Minibinder mutations against a bacterial methylated-DNA--protein-cysteine methyltransferase

The target is a bacterial methylated-DNA--protein-cysteine methyltransferase.

Target sequence: MKDIFSHIIKVSSQYSAHHTRLNAAYLDTPLGPMIAIADETALYLLEFMDRKAFEQKIIRFLQKTKSKLITEITKPIGSIREELINYFNGTLKNFKTPIHYLGSPFQQKVWQALTKISYGKTKSYLQLAETIGKPTAFRAVAQANSTNPLAIIVPCHRVINANGNLGGYAAGIIRKKWLLEHEAKI

Starting binder sequence: MNEDEIIENIDMDEALEYLFKVARRLKREGKSREEVREYLEKLVKRKFPMYKGLAKFIADFIAEEFENLK

Predicted starting complex, target first:
């Protein structure tokens, strides 16, 4: 995975020095390797690197932001690295790293509503749709939930089916089950 | 299937699908739930080193489905 990270950094440099510079970091976690991407003030992306379409997702992100990646540690990168360590050891329940949302107004509304689901709690897809005032759009809410670019810190893993089944998770069912069980521990 | 091949980069759902195939084979060979769980934990550590920290969790996840394995 570190070679994939290095490749992503190299591919990003094909955008000229006149593009926006974003800061990227490779993060080892108990759930596998992640990439974090931020500017000087906020986190833009936090993703697991093992997903089949990972490289395409990063390329689309770079094209949308007209950016290239550098590996300098910044305040948001340092913050999310520390917070993830504390989250996985069970001492952090509320993330404070600032977030910059890149998505449609509807996607951002869904993602913001996700951040209000407390650690160790869950909502159904219907309950989430009701929270944003669109109870008949729960399928569109589920799709917006699946496009969450900020794993864990935007807690889409906390949304399950009304019958209690886990449902889907962009980072895979093993990770969703792990995160929910982790958060259920006292 | 070459269980000795180390795969450095694989999608977790693809790895899980492969591990279920191994579990079904072991059950058909008469292995117990615990024998399957132990085998899979070792297999994850060796074959999928990127998931070695999840090896026990993945093995337990599959073993919970043992009675439903064909």

All structures and outcomes here are computational predictions of the binding interface, not measurements.

What F57W is predicted to do to binding is weaken it greatly. In the binder's third helix, F57 lies against the target's I174, K177, W178 and E181. Tryptophan keeps W178 and E181 but loses I174 and K177, and binder M50 comes away from target M1. The larger ring probably cannot settle where the phenyl ring sits. The starting sequence remains the working design.

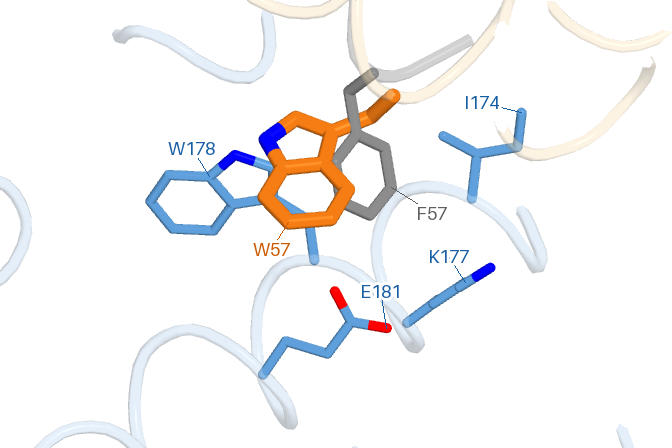
F57W beside target I174, K177, W178 and E181, with the old side chain in gray, the new one in orange and the target's residues in blue. Each close-up shows one of several predicted models, with close polar atoms joined by dashes; the text counts only contacts that most of the models share.

The M12I mutant's modelled grip on the target is tighter than before. Both side chains, in the binder's first helix, touch target I174 and R175, and the backbone keeps its hydrogen bond to target D50. The only new contact puts binder D11 near the like-charged D50, which does not explain a gain. The stiffer, branched isoleucine may simply fit better. M12I joins the working design.

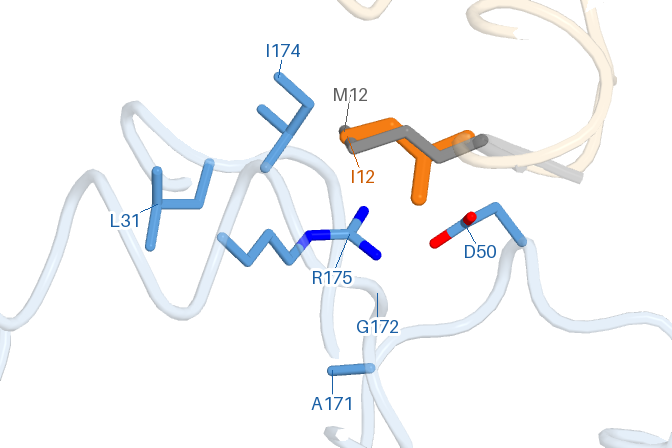
M12I with target L31, D50, A171, G172, I174 and R175.

With I10N, the binder is expected to bind less tightly. I10 is a loop residue that only grazes target M1 and D50, and asparagine grazes D50 alone. Its neighbours change more: binder N9 stops resting against M1, and binder D11 moves away from D50 and loses its hydrogen bond to the backbone of target K52. Isoleucine may help hold this loop in position, so it stays.

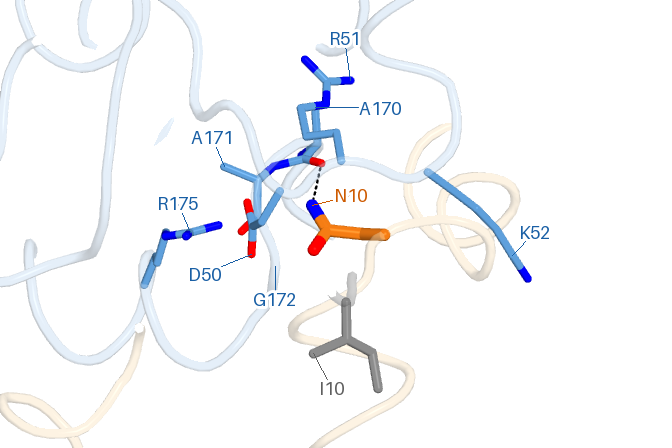
I10N with the old binder laid onto the new pose, showing target D50, R51, K52, A170 to G172 and R175.

Predicted engagement of the target by the I58R mutant falls sharply. I58, in the binder's third helix, makes only light contact with target I174. The arginine mutant cannot be placed reliably on the target, so there are no new contacts to compare. A long, charged side chain plausibly disrupts this nonpolar spot or the binder's own packing. The mutation is dropped.

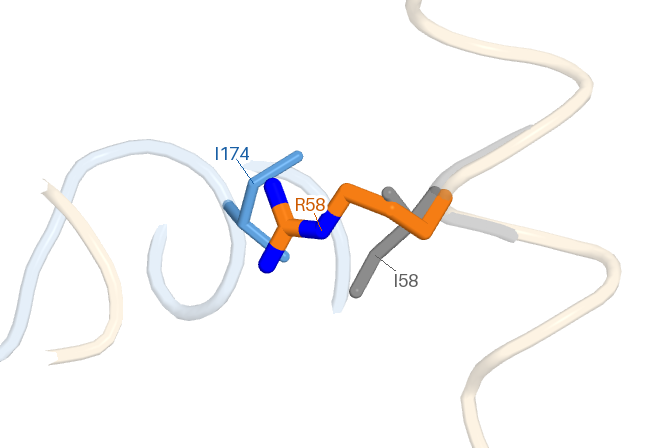
I58R near target I174, with the mutant laid onto the earlier design's pose.

For the D13K mutant, predicted binding deteriorates badly. D13, in the binder's first helix, forms a salt bridge with target R51. Lysine instead touches target G172 and hydrogen-bonds to the backbone of A170. Binder D11 also loses its salt bridge and packing with R51, and binder N9 its packing with target M1. Reversing the charge probably unsettles the whole acidic stretch facing R51. D13 is kept.

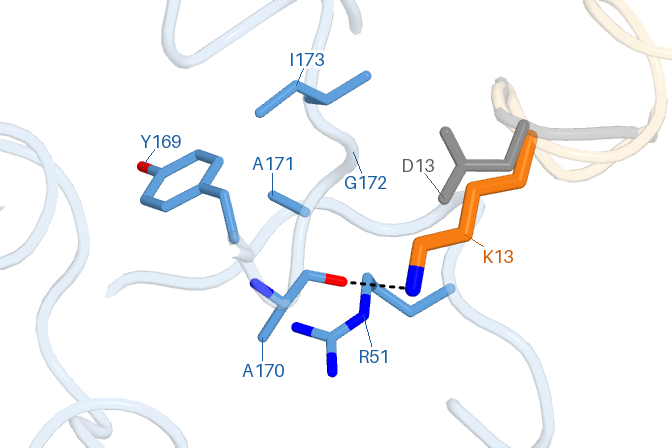
D13K with target R51 and Y169 to I173.

What M50L does to binding, in the model, is strengthen it. This binder loop position rests against target M1 and P33 with either side chain, and binder F61 now also reaches target I173. Leucine is similarly hydrophobic but less flexible than methionine, and may seat the binder a little differently, though the local contacts do not settle the reason. The working design now carries M12I and M50L.

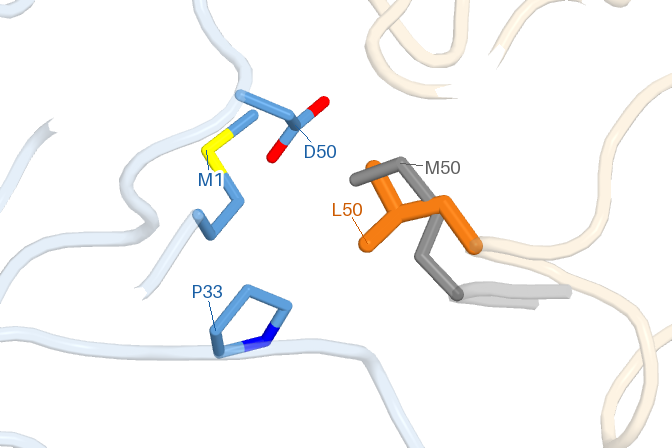
M50L with target M1, P33 and D50.

The L16W mutant's predicted grip is far looser than that of the working design. L16, in the binder's first helix, touches target I174. Tryptophan does too, but binder F61 loses target I173. The bulky ring may crowd the group of binder side chains around I174, so leucine is retained.

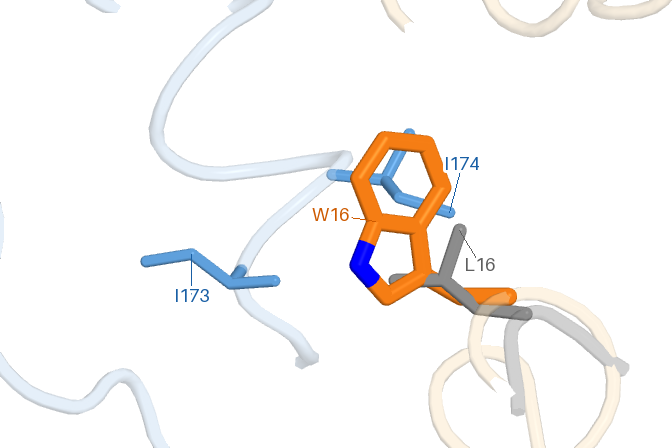
L16W with target I173 and I174.

With F57N, the binder is expected to bind much less tightly. Where phenylalanine spans target I174, K177, W178 and E181, asparagine just brushes I174 and W178. A small polar side chain probably leaves this face of the target helix poorly covered. The working design keeps F57.

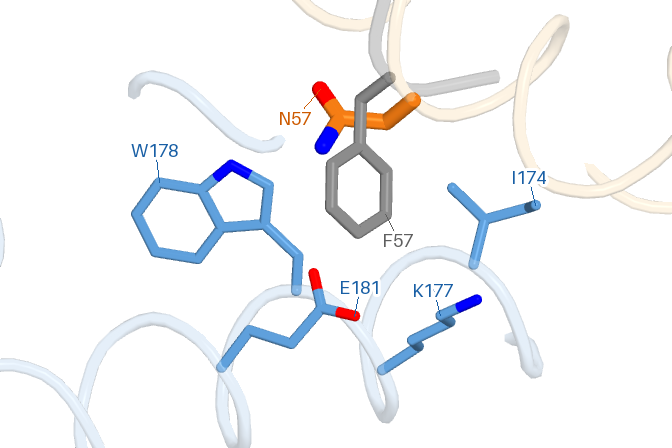
F57N with target I174, K177, W178 and E181.

Modelled engagement of the target by the D11S mutant wanes. Binder D11 lies along target R51 and K52, forming a salt bridge with R51 and a hydrogen bond to the K52 backbone. Serine has only faint contact with target D50. Also lost are binder E14's salt bridge to K52, binder Y51's packing against D50 and binder F61's contact with target I173. The aspartate seems to anchor this loop, outweighing any repulsion from D50, and it stays.

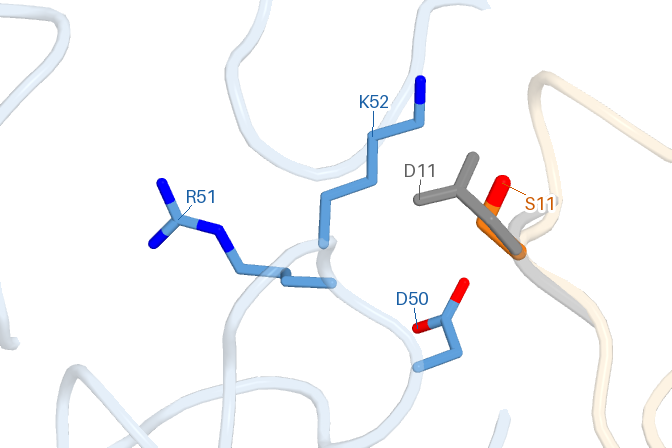
D11S with target D50, R51 and K52.

For the L16V mutant, binding to the target probably deteriorates. Valine still touches target I174, and binder F61 again loses target I173. Since a smaller side chain fares poorly as well as a larger one, position 16 seems to depend on a close match of size and shape. Valine is not adopted.

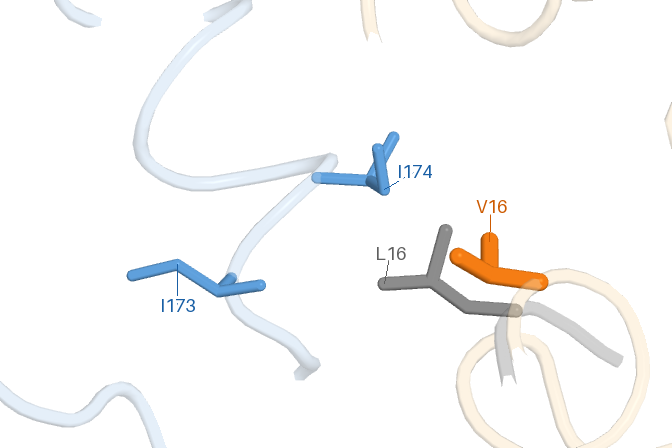
L16V with target I173 and I174.

What F61Y is predicted to do to binding is leave it about as is. In the binder's third helix, F61 meets target I173, I174 and K177, and tyrosine keeps I174 and K177. The added hydroxyl appears to be tolerated, and the I173 contact seems to matter little by itself, so its loss is unlikely to explain the position 16 results. The working design keeps F61.

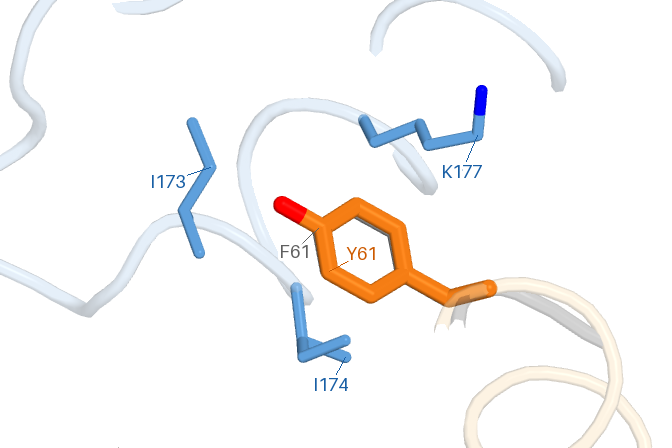
F61Y with target I173, I174 and K177.

The L50Y mutant's computed grip is much looser than before. Like leucine, tyrosine touches target M1 and P33, and it adds a hydrogen bond to the M1 backbone. However, binder N9 loses its packing with M1, and binder F61 with target I173. The ring may be too bulky for a site that accepts methionine and leucine, with the new bond failing to compensate. L50 stays.

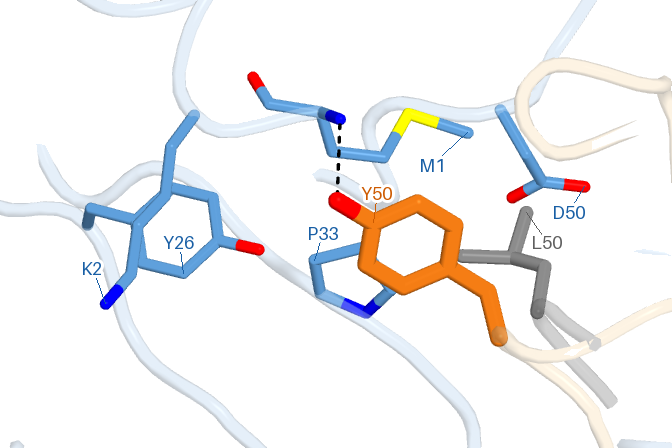
L50Y with target M1, K2, Y26, P33 and D50.

With F61I, the binder is expected to bind less tightly. Isoleucine keeps target I174 and K177 and loses I173, just as tyrosine does, but here binder E64 also loses its salt bridge to K177. A flat aromatic ring may support the lysine side chain in a way that a shorter, branched group cannot. The mutation is not kept.

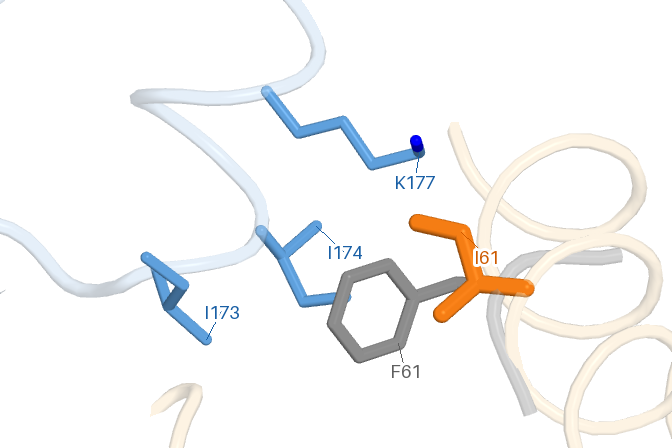
F61I with target I173, I174 and K177.

Predicted engagement of the target by the L16F mutant drops steeply. Phenylalanine maintains the contact with target I174, but binder I58 loses I174 and binder F61 loses target I173. As with tryptophan, the ring may push the binder's third helix out of place. Both aromatics do worse than valine, which suggests that excess bulk costs more here than a gap. L16 remains.

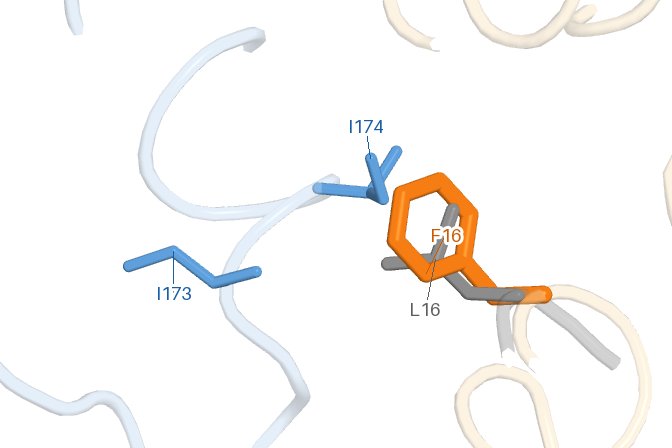
L16F with target I173 and I174.

For the F57R mutant, modelled binding deteriorates severely. Arginine touches target W178 and forms a salt bridge with E181, but gives up I174 and K177 and comes close to the like-charged target K185. The salt bridge apparently cannot replace the nonpolar fit of phenylalanine, which is kept. Tryptophan, asparagine and arginine all lose close packing with I174 and K177.

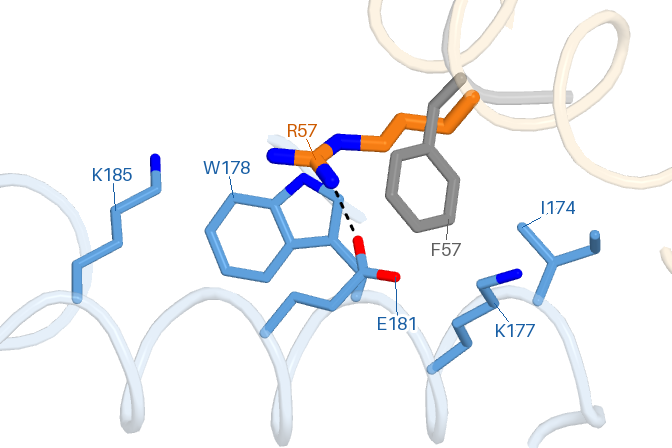
F57R with target I174, K177, W178, E181 and K185.

What L54D is expected to do to binding is weaken it drastically. L54, in the binder's third helix, rests against target L31. With aspartate, the prediction gives no dependable arrangement of the complex, so its contacts are unknown. Placing a carboxylate against a hydrophobic side chain is a likely cause. The working design is unchanged.

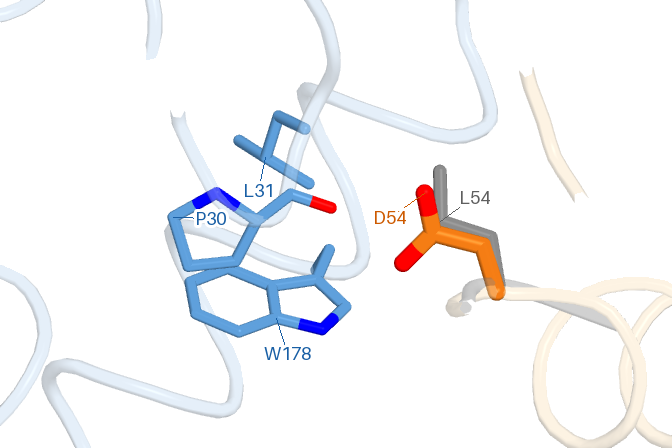
L54D near target P30, L31 and W178, with the mutant laid onto the earlier design's pose.

The D13Q mutant's predicted grip is looser than before. Glutamine gives up the salt bridge to target R51, instead touching G172 and hydrogen-bonding to the backbone of I173. The setback is smaller than with lysine, consistent with removal of the negative charge costing less than its reversal. Neither replacement's backbone hydrogen bond appears to make up for the salt bridge, and D13 stays.

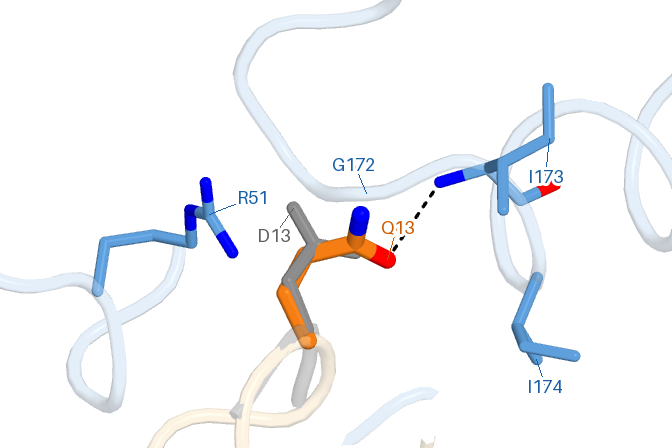
D13Q with target R51, G172, I173 and I174.

With I12S, the binder is expected to bind far less tightly. The backbone hydrogen bond to target D50 survives, but serine no longer reaches target I174 or R175, and binder N9 loses its hydrogen bond to the backbone of target M1. Methionine and isoleucine both make the I174 and R175 contacts, so this position seems to need a sizeable nonpolar side chain. I12 is retained.

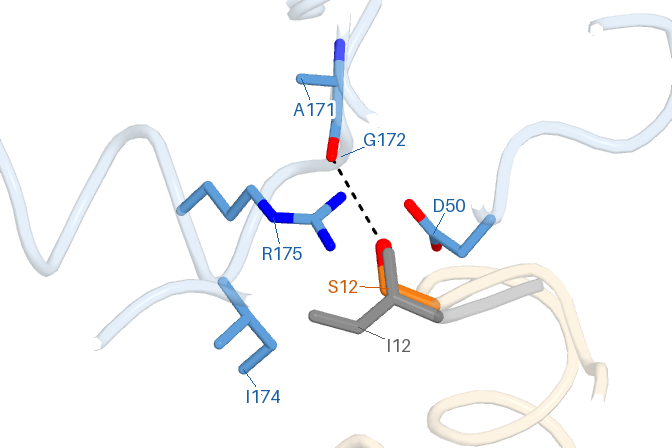
I12S with target D50, A171, G172, I174 and R175.

The best design overall is the starting binder with M12I and M50L. It is predicted to bind far better than the start, and its interface is modelled with confidence.

Final binder sequence: MNEDEIIENIDIDEALEYLFKVARRLKREGKSREEVREYLEKLVKRKFPLYKGLAKFIADFIAEEFENLK

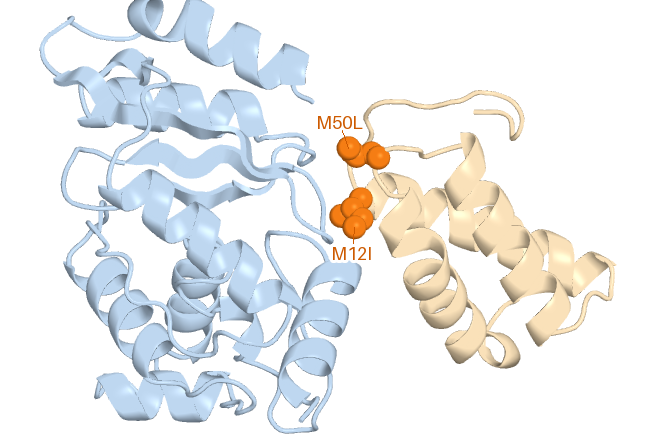
The whole final complex, with the target in pale blue, the binder in pale orange and the side chains that differ from the start as orange spheres.

Against this target, the predictions favor a closely fitted hydrophobic surface around target I174 and the helix that carries it. On the binder, that means isoleucine at 12, leucine at 16, isoleucine at 58, phenylalanine at 57, and phenylalanine or tyrosine at 61, with E64 nearby pairing with target K177. Binder L54 covers target L31, and leucine is the preferred side chain at 50, against target M1 and P33. Beside this surface, the predictions favor acidic binder residues facing target R51 and K52: aspartate at 11 and 13, accompanied by E14, whose salt bridge is modelled but whose position is not varied. Isoleucine at 10 may help to support that loop.

The predictions disfavor larger rings at binder positions 16, 50 and 57, smaller side chains at 12, 16, 57 and 61, the charged replacements tried at 54, 57 and 58, and loss of the negative charge at 11 or 13. In these mutants, a new hydrogen bond or salt bridge does not pay for the packing or charge pairing it displaces, and the predicted gains come from exchanging methionine for a branched hydrophobic residue of similar size.